# Design review: a minibinder against Enterococcus faecalis RsgA

The target is the CP-type G domain of RsgA, a GTPase of small ribosomal subunit biogenesis, from Enterococcus faecalis.

Target sequence: RNELVRPPVANVDLGVVVMSMVSPNFSFNLLDRFLVSLEYKDIEPVIYLTKVDLLDEPQRQQVTEIKQIYEALGYAVIASEDVEATKELERFFPERLTVFMGQSGAGKSTLLNQISPELQLATAEISQSLGRGKHTTRHVELIPLYDGLVADTPGFSAI

Starting design, an 86-residue minibinder: MRRELKEKIILKLQILIDDFNLSEEFKEEAEKIKEKFEEDNIEEARELLYNLAYRVIESSTDDEEKRRLQDIFKFIMFLAYLLIEQ

Computed backbone of the complex, before any changes:
């Protein structure tokens, strides 16, 4: 009757939490909400900060503070201005089922497009999982990446 | 409820003070954070908590102690998040 809507994707290994520094502004509350959700599901979080290039020098201090706080807690934090930030993020993907999450407008789609050439090559090799890829439900879409899979899971934000 | 979450946060902060071999300076800061939660000054309490967590964890030189600190601080931070959502 009152079914709990379970996440459509099981055995997720990694969750990339995409947070913008501006437009929308960074929120500790929103980040903590994602982290609580991922920790509850036993999914390893990786924090990716976007739109850092739009910050003036005083605002960049907040990026440093966020990194200090969350890296001390044991989380990986990557900022979009870091040298080869997307390649650093991509090192997490092999042999893992990865989900991307984040507030609309935080740059999740832009980030996914920046790594899409790797995705298209992997998709061609994994086309036999069409039954899964063909299941582009409104909740989950699986995207192959570096011998791993990446899911866009809007359902995780509803927790 | 909100009251129960606050009481749990205060208890966990007391455990941090009593069981983790903090310096006297860090203990005093944790006590101040407890007072802010008791006064329902949650926003200031959380700012102080994040700042304290970073400094305490970075001062630890033992990997096992560091993991224990990470665990209790994350737990307190997540309880504080839940308190805001009440």
């Amino acid at each position: 009757r009152n079914e709990l809507v379970r996440p459509p994707v099981a055995n997720v290994d990694l969750g990339v939490v995409v947070m913008s520094m501006v437009s929308p502004n960074f929120s500790f509350n929103l980040l903590d909400r994602f982290l609580v959700s991922l920790e509850y599901k036993d999914i390893e979080p990786v924090i990716y900060l976007t739109k850092v290039d739009l910050l003036d020098e005083p605002q960049r201090q907040q990026v440093t503070e966020i990194k200090q706080i969350y890296e001390a807690l044991g989380y990986a934090v990557i900022a979009s201005e870091d040298v080869e930030a997307t390649k650093e993020l991509e090192r997490f993907f092999p042999e893992r089922l990865t989900v991307f999450m984040g507030q609309s407008g935080a740059g999740k789609s832009t980030l996914l497009n920046q790594i899409s050439p790797e995705l298209q090559l992997a998709t061609a090799e994994i086309s036999q999982s069409l039954g899964r890829g063909k299941h582009t439900t409104r909740h989950v879409e699986l995207i192959p990446l570096y011998d791993g899979l990446v899911a866009d899971t809007p359902g995780f934000s509803a927790i | 409820m909100r009251r129960e979450l606050k009481e749990k946060i205060i208890l966990k902060l007391q455990i941090l003070i009593d069981d983790f071999n903090l310096s006297e300076e860090f203990k005093e800061e944790a006590e101040k954070i407890k007072e802010k939660f008791e006064e329902d000054n949650i926003e200031e309490a959380r700012e102080l908590l994040y700042n304290l967590a970073y400094r305490v964890i970075e001062s630890s030189t033992d990997d096992e102690e560091k993991r224990r600190l990470q665990d209790i601080f994350k737990f307190i931070m997540f309880l504080a998040y839940l308190l805001i959502e009440q």

The site is mostly helical. One stretch of the target presents Phe28, Leu35 and Val36 among the polar Asn29, Asp32, Arg33 and Glu39, and another runs from Gln68 through Ile69, Ala72 and Leu73 to Tyr75 in a loop. The binder meets both with its third and fourth helices.

All structures and binding changes here are computed from modelled interfaces, not measured. Each mutant is compared with the parent sequence, the best design up to that point. Residues below are the binder's unless assigned to the target.

## Arg46Leu and Ile84Asn

Predicted binding with leucine in place of Arg46 and asparagine in place of Ile84 worsens sharply. On helix 3, Arg46 hydrogen-bonds to target Asn29 and forms a salt bridge with target Asp32. Leucine can do neither, and new polar contacts from Tyr81 and Glu85 do not compensate. Position 84 only grazes the target either way, making the lost arginine the likelier cause.

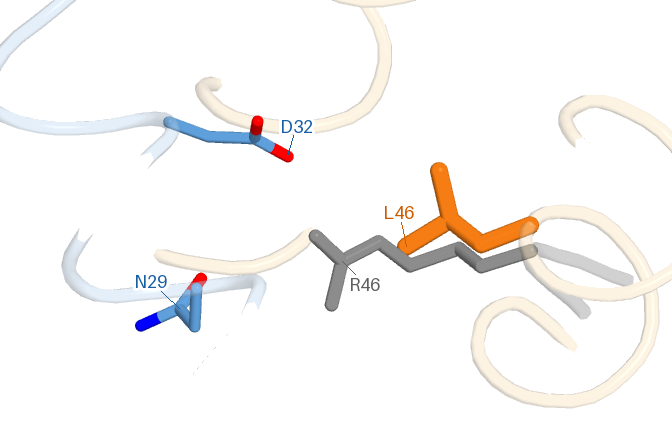
Leucine in place of Arg46 beside target Asn29 and Asp32, with the old side chain gray, the new one orange and target residues blue. Throughout, dashed lines are the polar contacts of just the one model drawn; a bond that most other predictions lack is treated as absent in the text.

## Asn51Phe and Glu58Thr

There is reason to expect that phenylalanine in place of Asn51 and threonine in place of Glu58 make binding slightly stronger. Both lie on helix 3. Before and after, position 51 has no stable contact and position 58 just brushes target Ala72, so the contacts do not explain the gain. Both replacements are carried forward.

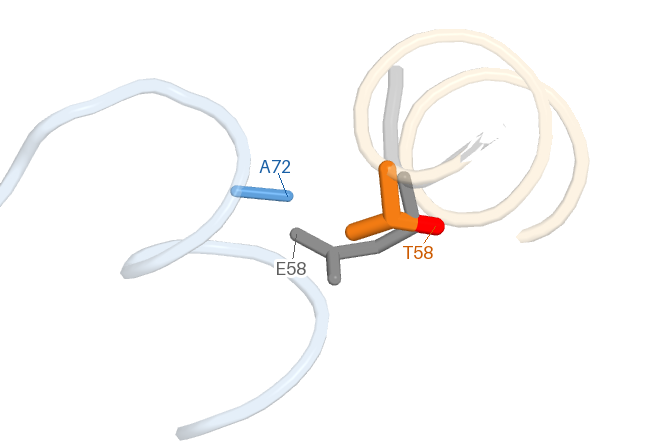
Threonine in place of Glu58, near target Ala72.

## Asp19Asn and Arg46Lys

With asparagine in place of Asp19 and lysine in place of Arg46, modelled engagement likely remains steady. Lysine, also positive, keeps arginine's bonds to target Asn29 and Asp32, while position 19 on helix 1 is outside the interface. The parent sequence stays.

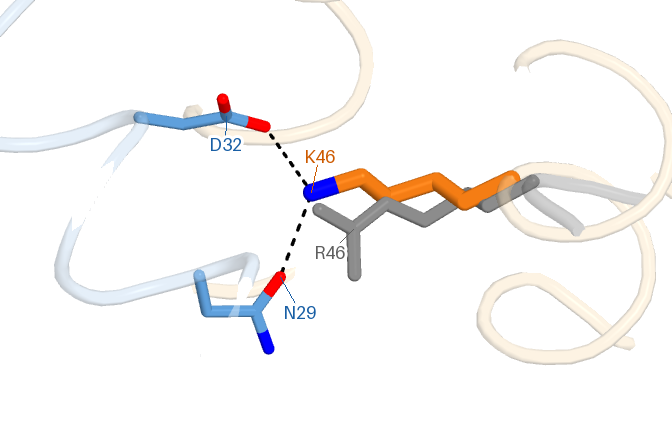
Lysine in place of Arg46, with target Asn29 and Asp32.

## Phe78Trp and Ile84Asn

What tryptophan in place of Phe78 and asparagine in place of Ile84 do is greatly reduce predicted binding. Phe78 on helix 4 rests against target Leu35, Val36 and Glu39, whereas the mutant cannot be placed reliably. The larger ring may not fit, though Asn84 cannot be ruled out as a cause.

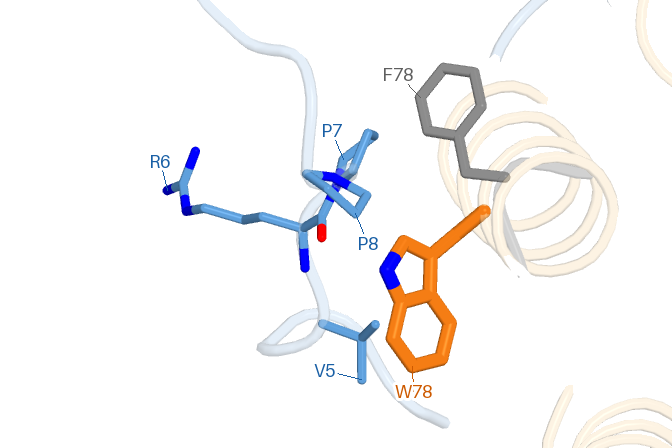
Tryptophan in place of Phe78, with the parent overlaid on the mutant's pose near target Val5, Arg6, Pro7 and Pro8.

## Arg46Lys, Tyr50Arg and Phe78His

Computed binding with lysine in place of Arg46, arginine in place of Tyr50 and histidine in place of Phe78 holds. Lys46 keeps the existing bonds. Arg50 lies against target Phe28 and Ile69 as tyrosine does, and turns the hydrogen bond with target Asp32 into a salt bridge. The smaller His78 retains target Val36 and Glu39 but loses Leu35. None is adopted.

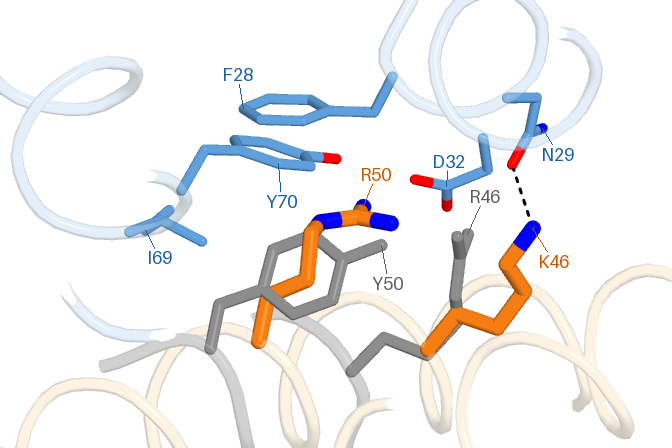
Arginine in place of Tyr50 and lysine in place of Arg46, with target Phe28, Asn29, Asp32 and Ile69.

## Phe26Leu, Arg46Tyr and Val56Ala

Leucine in place of Phe26, tyrosine in place of Arg46 and alanine in place of Val56 are expected to make binding much weaker. Tyr46 hydrogen-bonds to target Asp32 without arginine's charge, and Lys74 loses its salt bridge to target Glu39. Positions 26 and 56 make no lasting target contact, but shrinking them may disturb the binder's own packing.

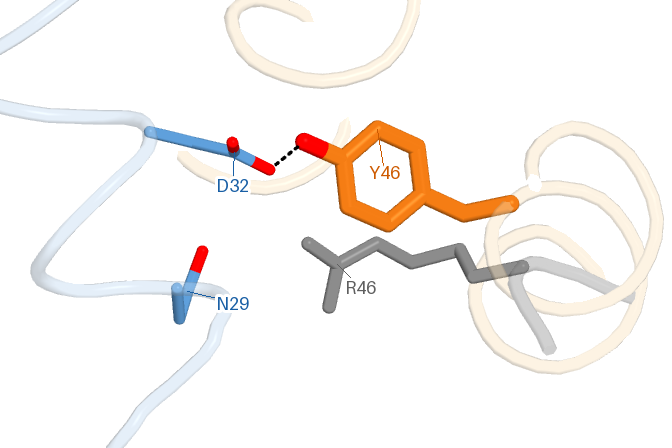
Tyrosine in place of Arg46, with target Asn29 and Asp32.

## Tyr50Glu, Asp63Glu and Asp71Glu

With glutamate in place of each of Tyr50, Asp63 and Asp71, predicted engagement likely fades severely. No dependable pose emerges. Of these, only Tyr50 contacts the target in the parent, so a plausible cause is trading its ring for a negative charge beside target Asp32.

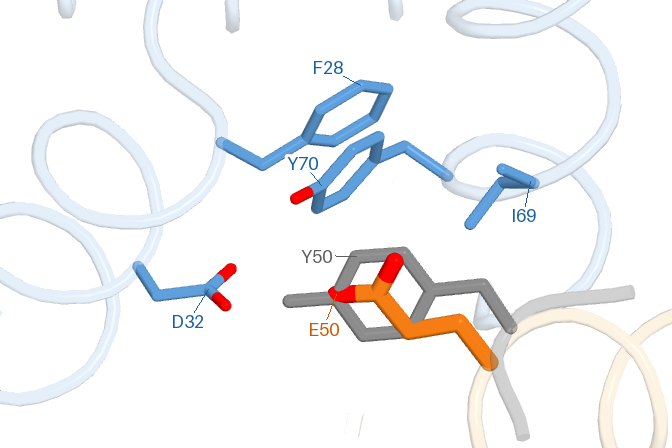
Glutamate in place of Tyr50, with target Phe28, Asp32, Ile69 and Tyr70.

## Tyr54Asn and Ile57Val

Asparagine in place of Tyr54 and valine in place of Ile57 cut modelled binding steeply. Position 54 shifts from target Gln68 to Ala72. Ile57 covers target Ala72 and Leu73, but valine scarcely reaches the former, and Tyr50 also leaves target Phe28. Helix 3 appears to need bulk here.

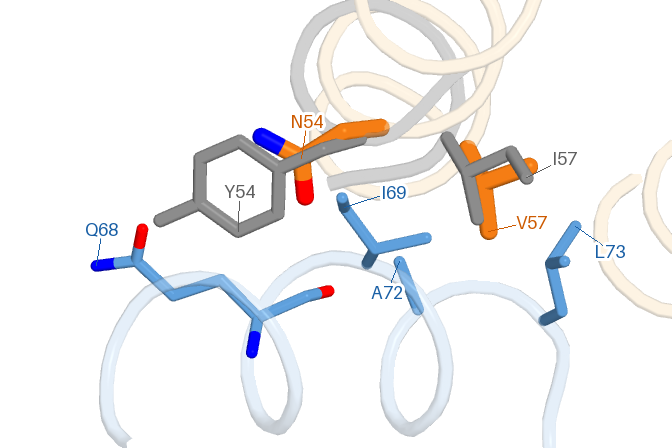
Asparagine in place of Tyr54 and valine in place of Ile57, with target Gln68, Ile69, Ala72 and Leu73.

## Arg46Gln, Met77Tyr and Phe78Asp

Predicted binding with glutamine in place of Arg46, tyrosine in place of Met77 and aspartate in place of Phe78 worsens greatly. The binder's placement becomes uncertain. Charge lost near target Asp32, crowding at target Leu73 and an acid facing target Val36 and Glu39 could each contribute.

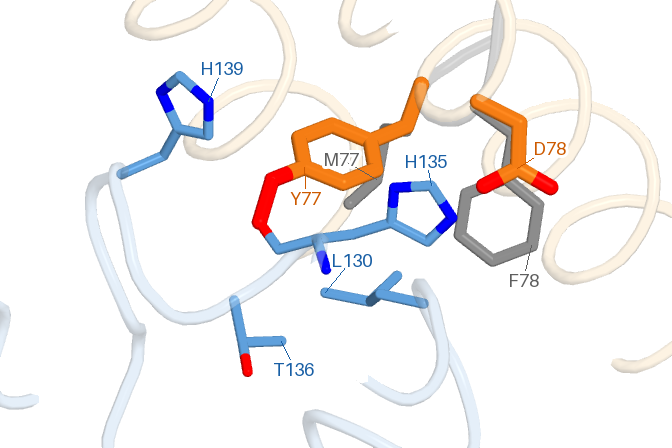
Aspartate in place of Phe78 and tyrosine in place of Met77, with the parent overlaid on the mutant's pose near target Leu130, His135, Thr136 and His139.

## Arg46Tyr, Glu47Met and Tyr50His

There is reason to expect that tyrosine in place of Arg46, methionine in place of Glu47 and histidine in place of Tyr50 make binding stronger. Tyr46 gives up the salt bridge but leans on target Asn29 and hydrogen-bonds to Asp32. Met47 adds a nonpolar contact with target Phe28. His50 keeps tyrosine's packing and, with its two ring nitrogens, can bond to both target Asp32 and Tyr70. The contributions cannot be separated, and all three enter the parent sequence.

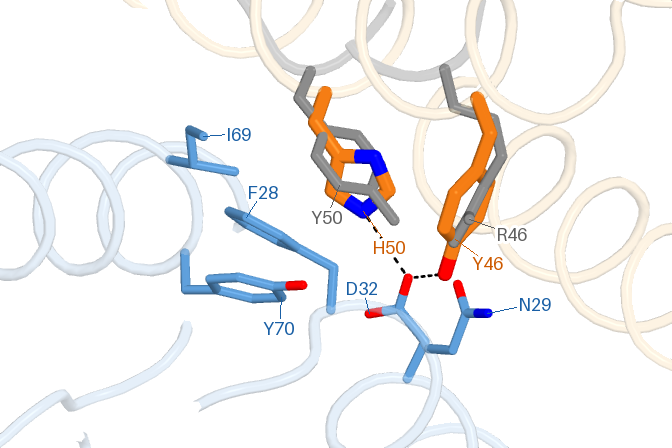
Histidine in place of Tyr50 and tyrosine in place of Arg46, with target Phe28, Asn29, Asp32, Ile69 and Tyr70.

## Glu35Ala and Asp63Glu

With alanine in place of Glu35 and glutamate in place of Asp63, computed engagement likely stays level. Neither position, on helices 2 and 4 respectively, engages the target before or after, and neither replacement is kept.

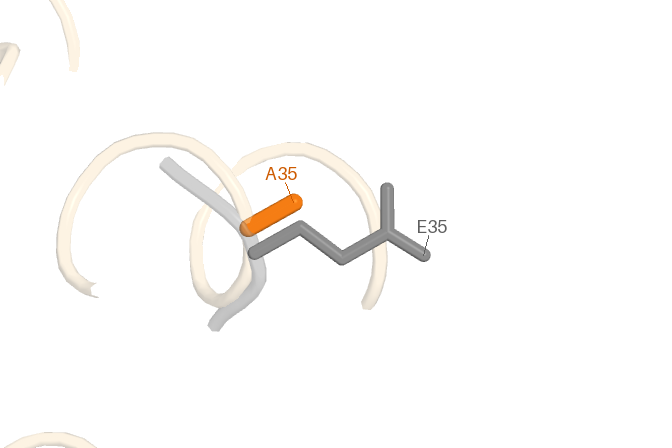
Alanine in place of Glu35, with no target residue near enough to draw.

## Glu39Asn, Tyr46Lys and Met77Leu

Asparagine in place of the binder's Glu39, lysine in place of Tyr46 and leucine in place of Met77 basically leave predicted binding as it was. Lys46 restores the salt bridge to target Asp32, perhaps offset by His50 losing its packing on target Phe28 and its bond to target Tyr70. Leu77 meets target Leu73 as methionine does, and position 39 stays off the interface. The parent sequence stands.

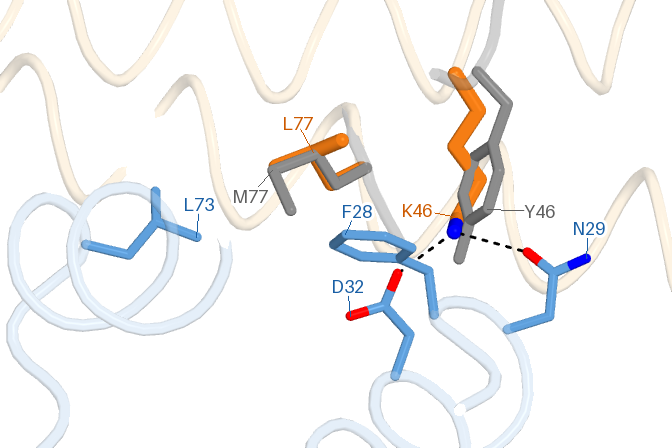
Lysine in place of Tyr46 and leucine in place of Met77, with target Phe28, Asn29, Asp32 and Leu73.

## Met77Leu, Leu82Phe and Glu85Gln

Modelled binding with leucine in place of Met77, phenylalanine in place of Leu82 and glutamine in place of Glu85 improves. Leu77 stays on target Leu73, and Phe82 reaches target Val36, which Leu82 does not. Gln85 gives up a salt bridge to target Arg33. Wider hydrophobic coverage by helix 4 may outweigh that loss, though no replacement is tested alone. All three are carried forward.

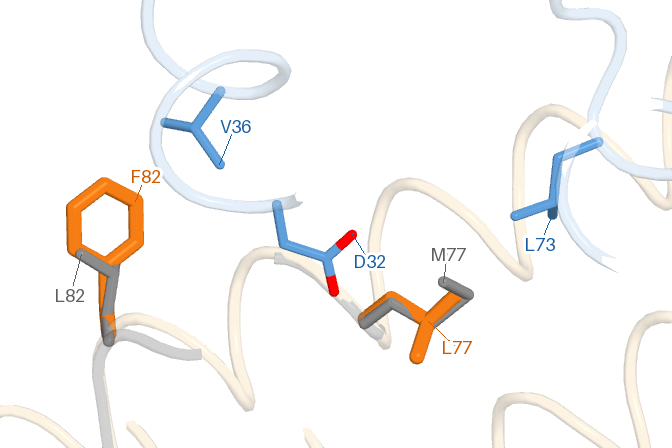
Leucine in place of Met77 and phenylalanine in place of Leu82, with target Asp32, Val36 and Leu73.

## Tyr46Thr and Gln85Thr

Threonine in place of both Tyr46 and Gln85 is expected to weaken binding. Thr46 seems too short to reach target Asn29 and Asp32, while position 85 loses only a marginal contact. Phe78 also slips off target Leu35, and Tyr81 off target Asn29.

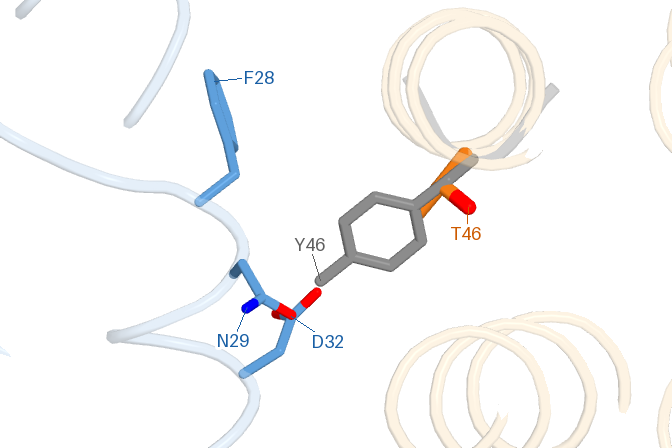
Threonine in place of Tyr46, with target Phe28, Asn29 and Asp32.

## Tyr46Val, Gln70Val and Phe82Tyr

With valine in place of both Tyr46 and Gln70, and tyrosine in place of Phe82, predicted engagement likely fades sharply. Val46 loses hold of the target. Val70 still touches target Leu73 but cannot make glutamine's hydrogen bond to the backbone of target Ala72. Tyr82 only skims target Val36, and Ile57 loses its packing, so the damage looks widely spread.

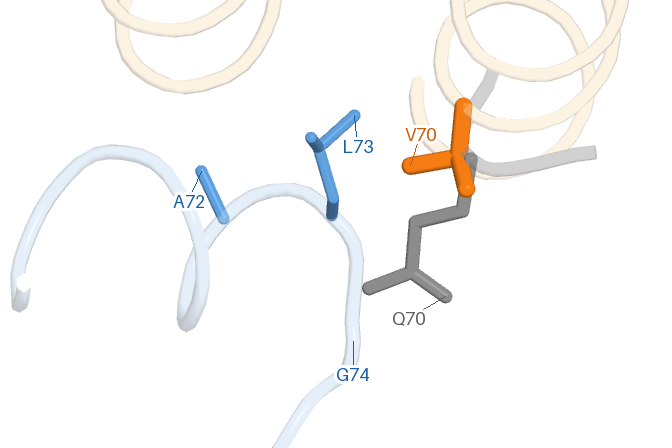
Valine in place of Gln70, with target Ala72, Leu73 and Gly74.

## Met47Lys, His50Leu and Phe82Leu

What lysine in place of Met47 and leucine in place of both His50 and Phe82 do is greatly reduce computed binding. The mutant has no trustworthy pose. Possible causes are a charge beside target Phe28, lost hydrogen bonds to target Asp32 and Tyr70, and less cover for target Val36.

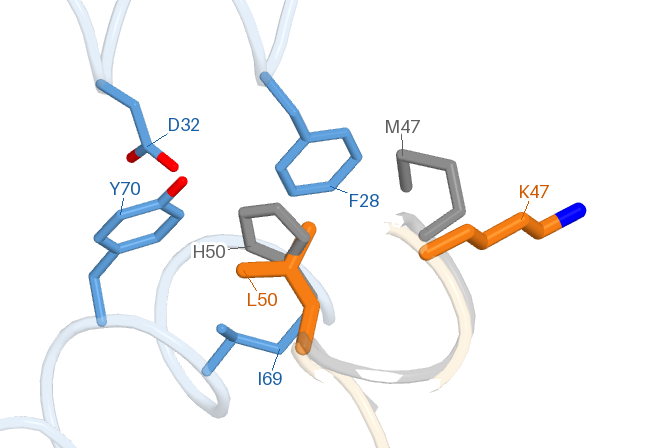
Leucine in place of His50 and lysine in place of Met47, with target Phe28, Asp32, Ile69 and Tyr70.

## Ile57Phe, Lys74Val and Phe78Trp

Predicted binding with phenylalanine in place of Ile57, valine in place of Lys74 and tryptophan in place of Phe78 worsens severely, and the complex is poorly defined. Lys74 pairs with target Glu39 while lying along target Leu73 and Tyr75, a double role that valine cannot fill. The larger rings may also crowd the interface.

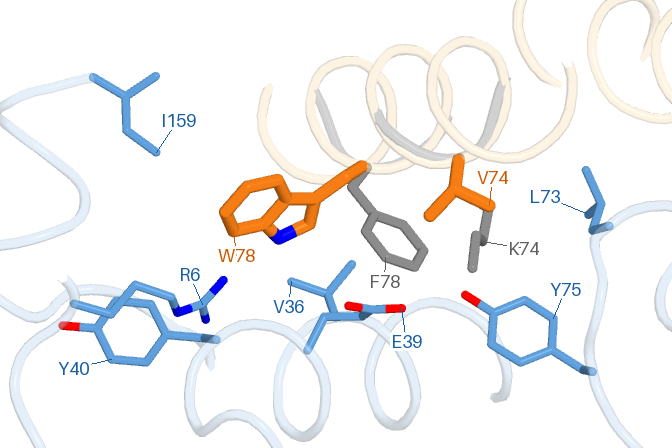
Tryptophan in place of Phe78 and valine in place of Lys74, with the parent overlaid on the mutant's pose near target Val36, Glu39, Leu73 and Tyr75.

## His50Phe and Tyr54Asn

There is reason to expect that phenylalanine in place of His50 and asparagine in place of Tyr54 make binding far weaker. No reliable arrangement is found. Phenylalanine cannot supply histidine's hydrogen bonds, and asparagine probably covers target Gln68 and Ile69 less well than tyrosine.

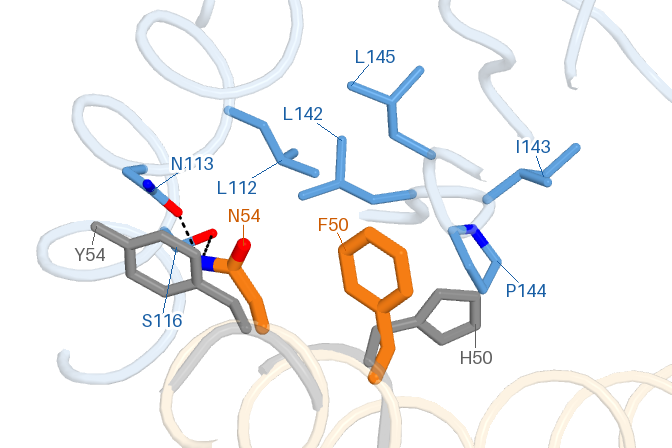
Phenylalanine in place of His50 and asparagine in place of Tyr54, with the parent overlaid on the mutant's pose near target Leu112, Asn113, Leu142 and Pro144.

## His50Tyr, Gln70Tyr and Lys74Trp

With tyrosine in place of both His50 and Gln70, and tryptophan in place of Lys74, modelled engagement likely falls steeply. The pose is again uncertain. Earlier parents accommodate Tyr50, so suspicion falls more on the other rings, which replace the partners of target Ala72 and Glu39.

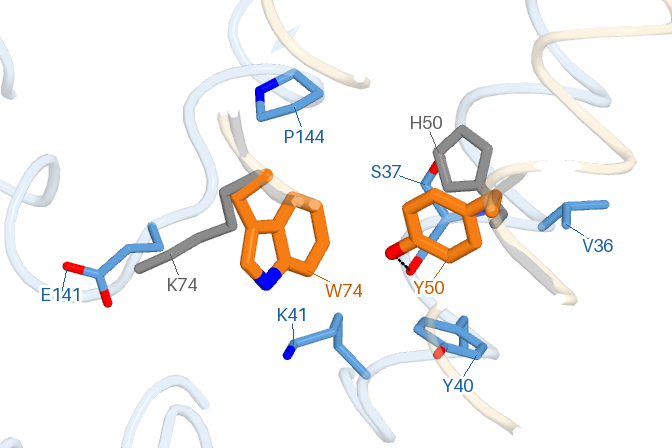
Tyrosine in place of His50 and tryptophan in place of Lys74, with the parent overlaid on the mutant's pose near target Val36, Ser37, Tyr40 and Lys41.

## The final design

The best sequence overall: MRRELKEKIILKLQILIDDFNLSEEFKEEAEKIKEKFEEDNIEEAYMLLHFLAYRVITSSTDDEEKRRLQDIFKFILFLAYFLIQQ

It carries Tyr46, Met47, His50, Phe51, Thr58, Leu77, Phe82 and Gln85. It is predicted to bind far better than the starting design, through a confidently modelled interface.

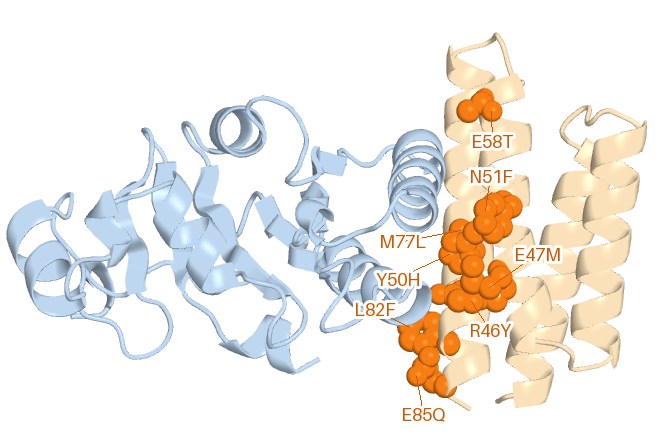
The final complex, with the target pale blue, the binder pale orange and side chains that differ from the start as orange spheres.

## What this target wants

On helix 3, the predictions favor hydrogen-bond donors that reach target Asp32. Position 46 accepts arginine, lysine or, in a suitable context, tyrosine. Position 50 accepts tyrosine, arginine or histidine, each of which can also rest on target Phe28 and Ile69. The best combination has Tyr46 and His50, with Met47 on target Phe28. Beyond them, Phe51, Tyr54 and Ile57 cover target Gln68, Ile69, Ala72 and Leu73.

On helix 4, they favor Gln70 bonding to the backbone of target Ala72, Lys74 pairing with target Glu39, and leucine or methionine at 77 against target Leu73. Phenylalanines at 78 and 82 cover target Val36, and Tyr81 lies on target Asn29 and Arg33.

Because every mutant combines replacements, the cautions are inferences. The predictions disfavor short or aliphatic side chains at 46, acidic or purely nonpolar ones at 50, smaller ones at 54 and 57, valine or bulky rings at 70 and 74, and tryptophan or aspartate at 78.